# Substitutions in a nanobody directed at a Toprim domain-containing protein

The target was a Toprim domain-containing protein from Nitrososphaerota.

Target sequence, possibly a single domain: MLVTEQEIQEIKKFVLQLNSMKDSIVAVEGKRDASALKRLGFSGEVIEFHRFGGIVNFADYVSRYEKIIILFDRDRKGRYLTGKTIQLLQRRTKIDLSFKRKLTSITNGKIRFTEQLICYESYLV

Starting nanobody (VHH), numbered sequentially along the chain: QLQLVESGGGLVQAGGSMRLSCAASRNIELSISGWHRQAPGKQRELVAKIHIVGTDYADSVKGRFTISRDNTKNTVYLQMNSLKVEDTAVYYCAAFEPGLAKNYWGQGTQVTVSS

Predicted structure:
């Protein structure tokens, strides 16, 4: 098995915890990232950065939420977008990076792109 | 505790059709539900699954089987067309509930395809 049983249980817990968040919006970069989360069983609202006309428009939209949970990719662009989002929103919206850190720990850094989470889908049902 | 009960199995000739039903004891709309099968002497394999954004199928059944869900009846269906002898197996309903992080299995229903 390419994926350990412990890893599978941690992914299930991750999805459970993400589904428990209230007054929050989950932000990802694109359509495939959002689909991966929903295929793992996330039923809350996910927004896609790439559907907005730039970082300012994105930040204005998400500021309507009490908390933004950032799940951008773990590459140079994703780190840049995370940093810019923090700069624009830190006085307007709570920023949650804890789920991003959980994914890094659970996957031992194997996942750089949020859409790659679909590799766990076959182990859930 | 979620209970899953399969029905609709039996004997069918090759080329025929059959529909399996999986009745859940409560709402499963947000679950990831699916059908697995296990032929004698083989490992259990996923056949089809349904979740809030779509469906997925094993390559061996694509184009012949269709999974669907009726949330008003808490029931998941597997429509099996153009049945082949190699589809003979015990078919199990399964569900993963993300809100509880738990998996559930039915007891299985036998499907036998005769030539």
């Amino acid at each position: 098995m390419l994926v350990t049983e412990q890893e599978i249980q941690e992914i299930k817990k991750f999805v459970l915890q993400l589904n428990s968040m209230k007054d929050s919006i989950v932000a990802v970069e694109g359509k495939r990232d959002a689909s991966a989360l929903k295929r793992l069983g996330f039923s809350g609202e996910v927004i896609e950065f790439h559907r907005f006309g730039g970082i300012v428009n994105f930040a204005d939209y998400v500021s309507r939420y009490e908390k933004i949970i950032i799940l951008f990719d773990r590459d140079r662009k994703g780190r840049y977008l995370t940093g810019k989002t923090i700069q624009l929103l830190q006085r307007r919206t709570k920023i949650d990076l804890s789920f991003k850190r959980k994914l890094t720990s659970i996957t031992n850094g194997k996942i750089r792109f949020t859409e790659q989470l679909i590799c766990y889908e076959s182990y859930l049902v | 505790q979620l209970q899953l009960v399969e029905s609709g199995g039996g004997l069918v000739q090759a080329g025929g059709s059959m529909r399996l039903s999986c009745a859940a004891s409560r709402n499963i709309e947000l679950s990831i539900s699916g059908w697995h099968r296990q032929a004698p002497g083989k490992q259990r394999e996923l056949v089809a699954k349904i979740h809030i954004v779509g469906t997925d199928y094993a390559d061996s059944v694509k184009g012949r089987f269709t999974i669907s869900r009726d949330n008003t009846k808490n029931t998941v269906y597997l429509q099996m067309n153009s049945l082949k002898v190699e589809d003979t197996a015990v078919y199990y309903c399964a569900a993963f509930e993300p809100g509880l992080a738990k998996n559930y299995w039915g007891q299985g229903t036998q499907v036998t395809v005769s030539s």

Nothing was measured experimentally; all structures and binding outcomes were computed predictions.

1. The first substitution, F96W, replaced the binder's Phe96 in CDR3, which rested against target Lys12 and Leu124. Compared with the starting design, it produced far looser predicted binding. The variant could not be placed reliably on the target, perhaps because the larger indole did not fit where the phenyl ring had. The starting design remained the incumbent.

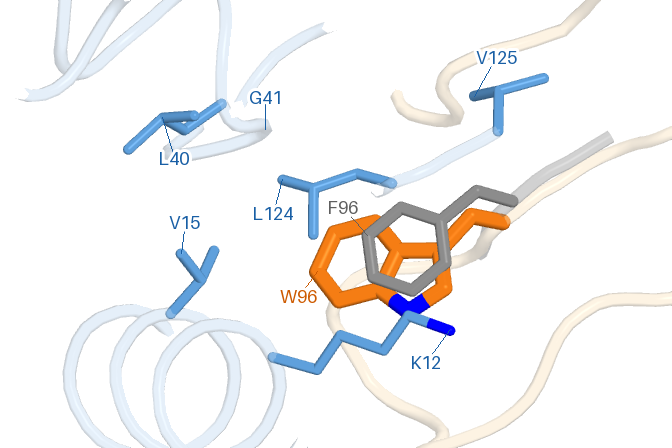
F96W near target Lys12 and Leu124, with the old side chain gray, the new one orange and target residues blue. Here and below, any dashes link polar atoms that lie close in one sampled model; the text counts only contacts that most of the models share.

2. H51N altered a CDR2 histidine that lay against target Arg39 and hydrogen-bonded to Glu121. Predicted binding was improved, and the variant became the incumbent. Asn51 kept the hydrogen bond without the packing, while binder Leu46 reached target Val125 and binder Lys49 hydrogen-bonded to target Ser122. Binder Asp56 lost both its salt bridge to target Arg39 and its proximity to the like-charged Glu121. The compact amide may have let neighbouring residues settle more favorably.

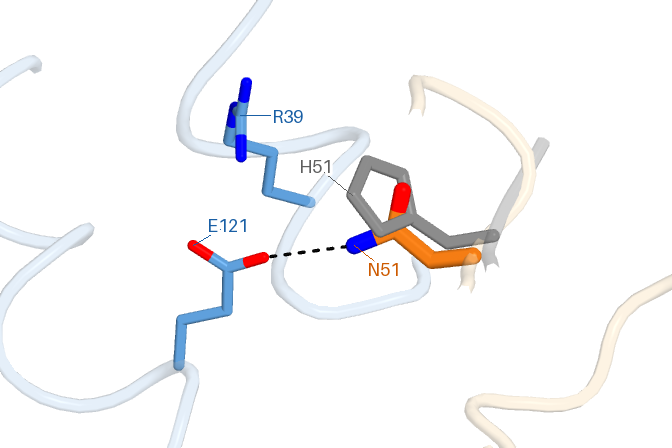
H51N beside target Arg39 and Glu121.

3. In CDR3, N103M replaced an asparagine that hydrogen-bonded to target Lys12 and the backbone of Leu124. This variant was predicted to leave the binder far less able to bind and was set aside. No dependable arrangement of the complex emerged, plausibly because methionine could not reproduce the amide's hydrogen bonds.

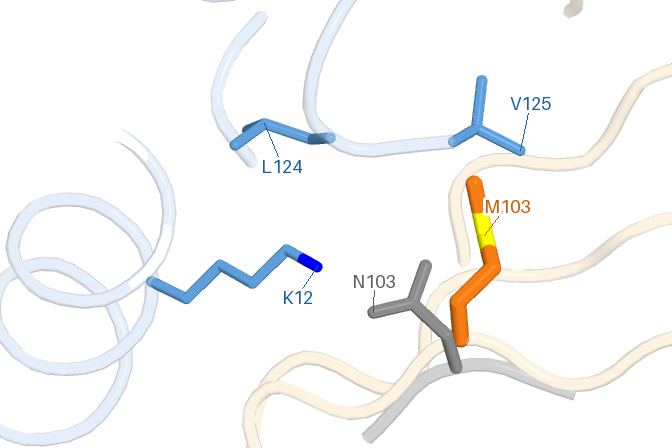
N103M laid onto the earlier design's pose, with target Lys12, Leu124 and Val125.

4. K49S shortened a CDR2 lysine that lay along target Glu121, Ser122 and Val125 and hydrogen-bonded to Ser122. Relative to the incumbent, it produced much looser computed binding and was discarded. Its position on the target was unresolved, but serine probably lacked the reach, and perhaps the positive charge, that suited this site.

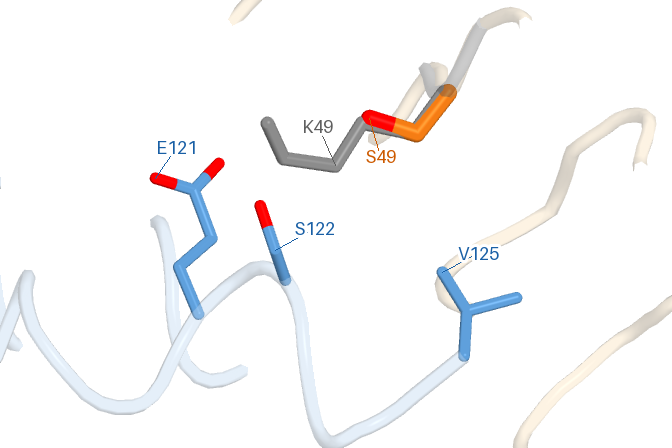
K49S superimposed on the earlier pose, with target Glu121, Ser122 and Val125.

5. I52R introduced arginine where a CDR2 isoleucine only grazed target Lys38 and Phe42. Predicted binding was essentially preserved, and the incumbent was retained. Arg52 formed no persistent target contact, and binder Leu30 lost its contact with target Ser43. Neither side chain at position 52 appeared to contribute much.

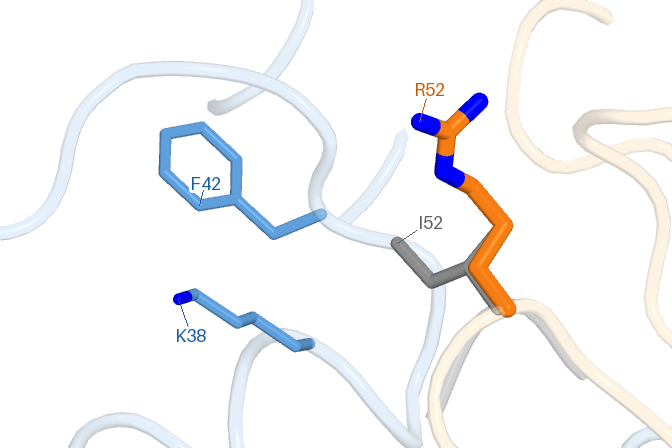
I52R alongside target Lys38 and Phe42.

6. In CDR1, I32L replaced an isoleucine nestled against target Leu40, Leu124 and Val125. The variant was expected to leave the binder less able to bind and was not kept. Leu32 still met Leu40 and Leu124 but lost Val125, suggesting that this hydrophobic patch distinguished side chains by their branching even at equal size.

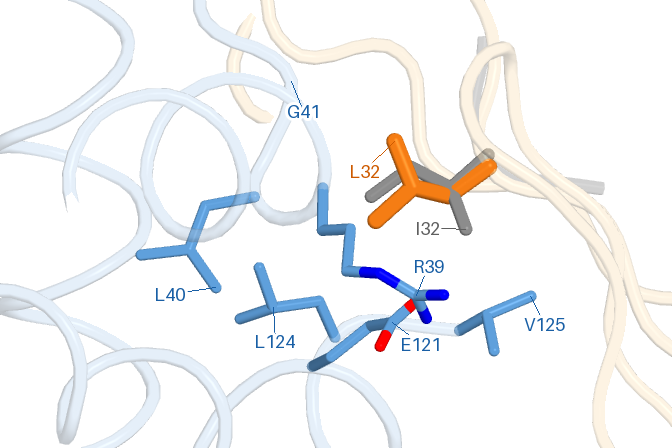
I32L among target Leu40, Leu124 and Val125.

7. P98G removed a CDR3 proline ring that sat against target Gly41. It produced looser modelled binding than the incumbent and was dropped. The Gly98 backbone hydrogen-bonded to target Asn19, binder Asn51 contacted target Arg39, and binder Lys49 came near that arginine's like charge. Lost packing, greater loop flexibility and charge repulsion may together have outweighed the new contacts.

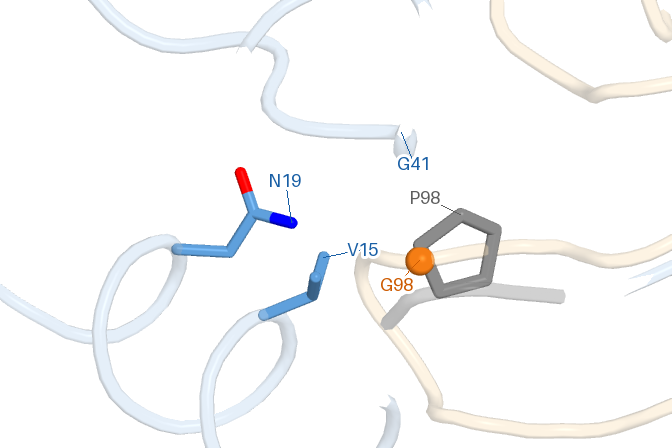
P98G with target Val15, Asn19 and Gly41.

8. F96R placed arginine where the binder's phenyl ring met target Lys12 and Leu124. Predicted binding was severely impaired, so Phe96 stayed. No credible binding geometry was obtained. A positive charge beside Lys12 was probably unfavorable, and together with F96W the result suggested a preference for a nonpolar ring of moderate size.

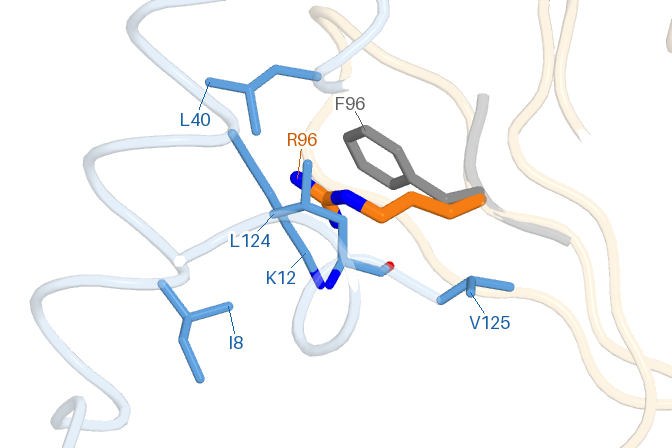
F96R laid onto the earlier pose, near target Lys12, Leu40 and Leu124.

9. I32Y put an aromatic ring in place of the binder isoleucine touching target Leu40, Leu124 and Val125. The variant was predicted to leave the binder far less able to bind and was rejected. Its contacts could not be assigned with confidence, but a patch sensitive even to leucine probably had little room for tyrosine.

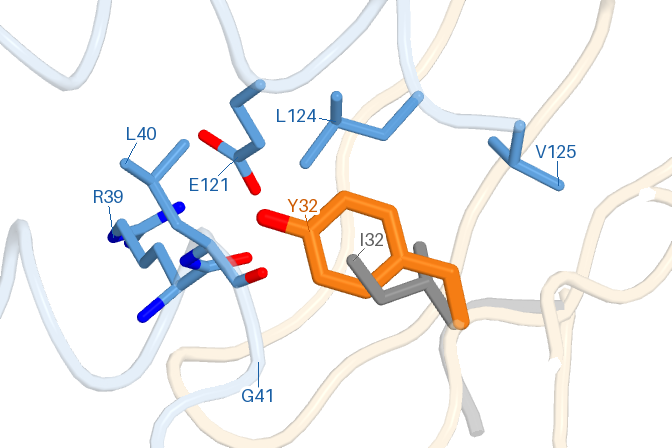
I32Y overlaid on the earlier pose, with target Leu40, Leu124 and Val125.

10. I32E exchanged the same isoleucine, seated on target Leu40, Leu124 and Val125, for glutamate. It produced far looser computed binding than the incumbent, which kept Ile32. The complex had no well-defined arrangement, consistent with the cost of burying a carboxylate among hydrophobic side chains.

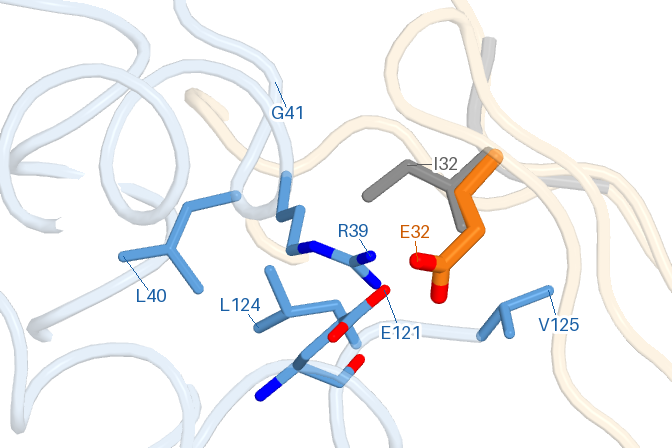
I32E placed on the earlier pose, with target Leu40, Leu124 and Val125.

11. N103E introduced a longer, acidic side chain where binder Asn103 hydrogen-bonded to target Lys12 and the Leu124 backbone. Predicted binding was greatly impaired, and the incumbent stood. No trustworthy placement was found. Although glutamate could in principle pair with lysine, its length and lack of a side-chain hydrogen-bond donor may have mismatched this site.

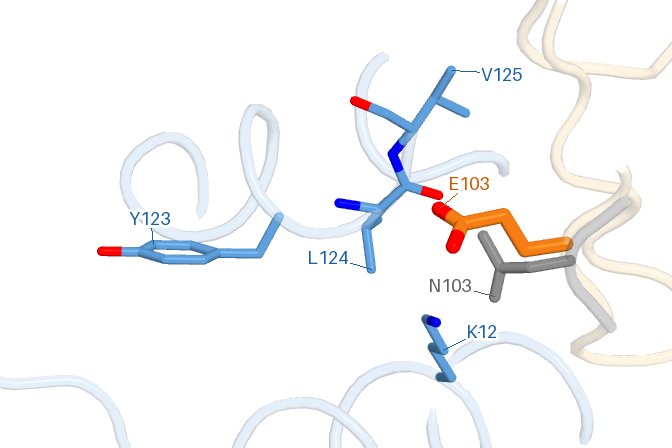
N103E near target Lys12 and Leu124.

12. A94W enlarged a CDR3 alanine that made only glancing contact with target Val125. The variant was expected to leave the binder much less able to bind and was abandoned. Its binding mode was indeterminate; the indole may have crowded the end of the target chain or disturbed the binder's own packing.

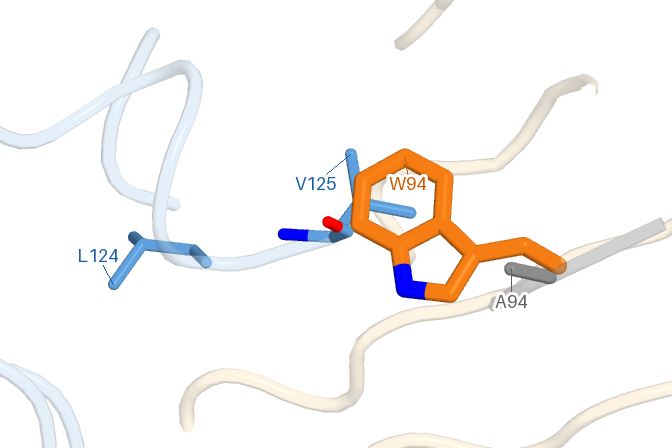
A94W laid onto the earlier pose, beside target Leu124 and Val125.

13. S33M lengthened a CDR1 serine that likewise only brushed target Val125. It produced tighter predicted binding than the incumbent and was carried forward alongside H51N. Met33 itself still scarcely reached Val125, so its direct contacts did not explain the gain. Binder Ile52 now leaned on target Lys38 and binder Phe96 on target Val125, suggesting an indirect effect on the surrounding loops.

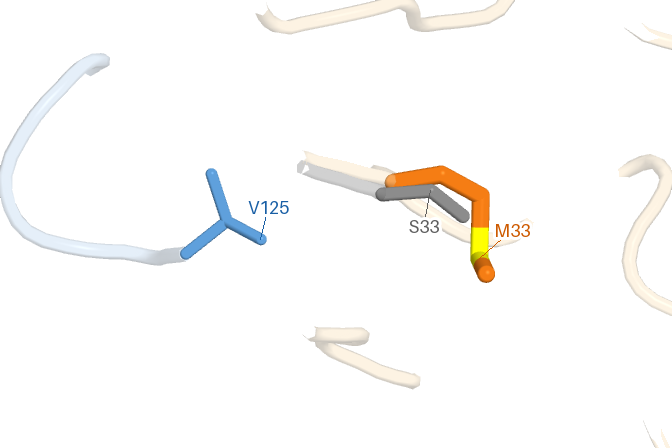
S33M beside target Val125.

14. N51Q added a methylene to binder Asn51, which in the current incumbent hydrogen-bonded to target Glu121 and the Arg39 backbone. Modelled binding was sharply impaired, and asparagine was retained. The variant could not be positioned with confidence. Since histidine had also fared worse than asparagine, the site seemed to prefer a polar group on a compact side chain.

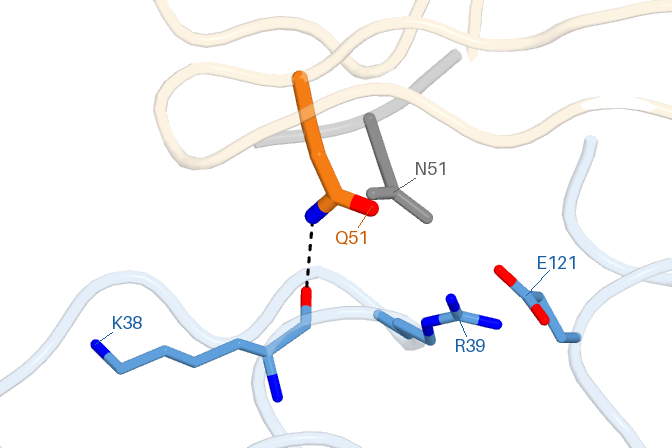
N51Q with target Lys38, Arg39 and Glu121.

15. G99M added a side chain at a CDR3 glycine in marginal contact with target Leu16. The variant was predicted to leave the binder better able to bind and became the incumbent. Met99 lay against target Asn19, where its flexible side chain probably covered surface that glycine could not reach.

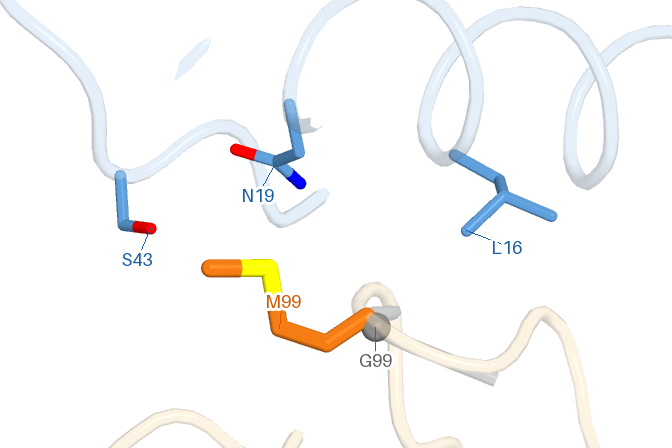
G99M near target Leu16, Asn19 and Ser43.

16. N103D substituted a similarly sized acid for the binder asparagine hydrogen-bonded to target Lys12 and the Leu124 backbone. It produced looser predicted binding than the incumbent and was not adopted. Asp103 formed a salt bridge with Lys12 but lost the backbone bond. Binder Lys49 traded its packing against target Glu121 and its bond to Ser122 for hydrogen bonds to the Glu121 and Leu124 backbones, and binder Leu46 lost contact with target Ser122. As with methionine and glutamate, the missing amide donor was a likely cause.

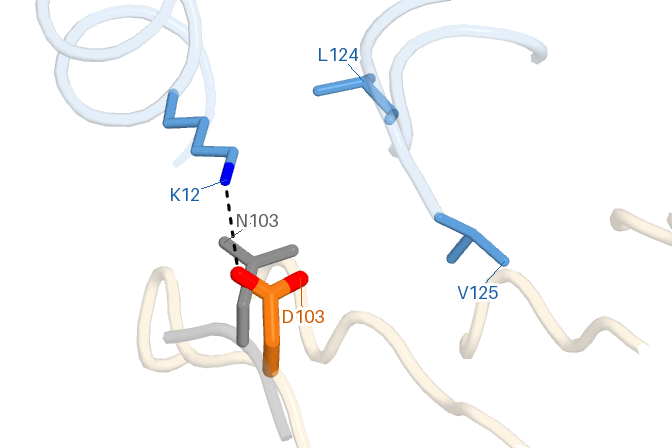
N103D with target Lys12, Leu124 and Val125.

17. V53L extended a CDR2 valine that rested on target Lys38 and Arg39. Computed binding was impaired, so valine was kept. Leu53 maintained those contacts and also reached target Ser35, which left the decline unexplained.

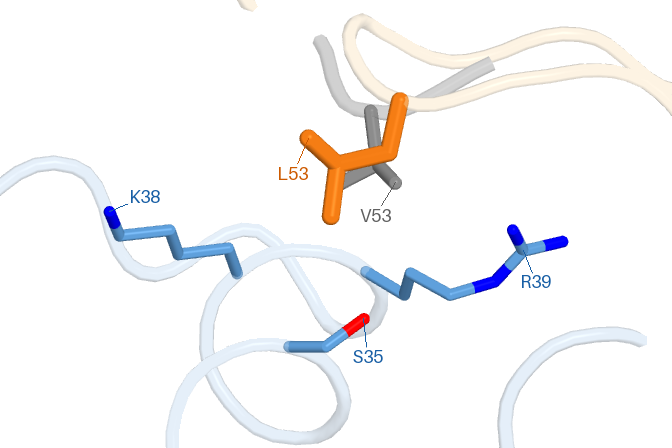
V53L beside target Ser35, Lys38 and Arg39.

The best design overall combined S33M, H51N and G99M. It was predicted to bind far better than the starting nanobody, although its interface was modelled with only moderate confidence.

Final sequence: QLQLVESGGGLVQAGGSMRLSCAASRNIELSIMGWHRQAPGKQRELVAKINIVGTDYADSVKGRFTISRDNTKNTVYLQMNSLKVEDTAVYYCAAFEPMLAKNYWGQGTQVTVSS

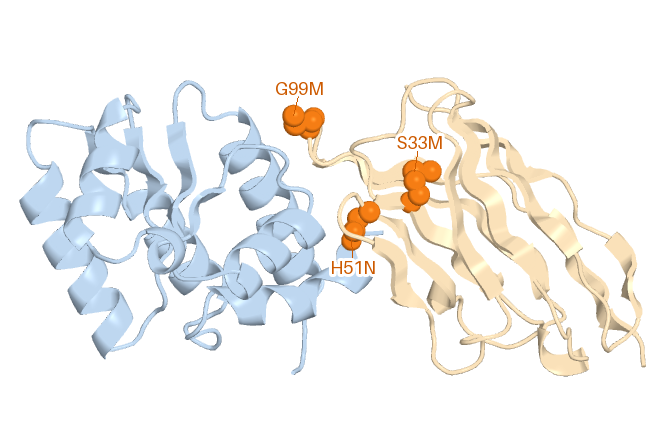
The final complex, with the target pale blue, the binder pale orange and side chains differing from the start as orange spheres.

Taken together, the predictions favored closely fitted nonpolar side chains at the core of the interface: a β-branched isoleucine at binder position 32 against target Leu40, Leu124 and Val125, and phenylalanine at 96 against target Lys12, Leu124 and Val125. Around these, they favored polar groups of the appropriate reach. The binder's long, positive Lys49 paired with target Glu121 and hydrogen-bonded to Ser122, while the short amides of binder Asn51 and Asn103 engaged, respectively, target Glu121 and target Lys12 together with the Leu124 backbone.

Elsewhere in the binder, the preferred residues were a small valine at 53 on target Lys38 and Arg39, a rigid proline at 98 on target Gly41, and methionines at 99, against target Asn19, and at 33, where the benefit appeared indirect. Position 52 tolerated arginine. The predictions argued against extra bulk at 32, 51, 53, 94 and 96, charge at 32 and 96, shortening Lys49, glycine at 98, and giving up the amide at 103, even for a salt bridge.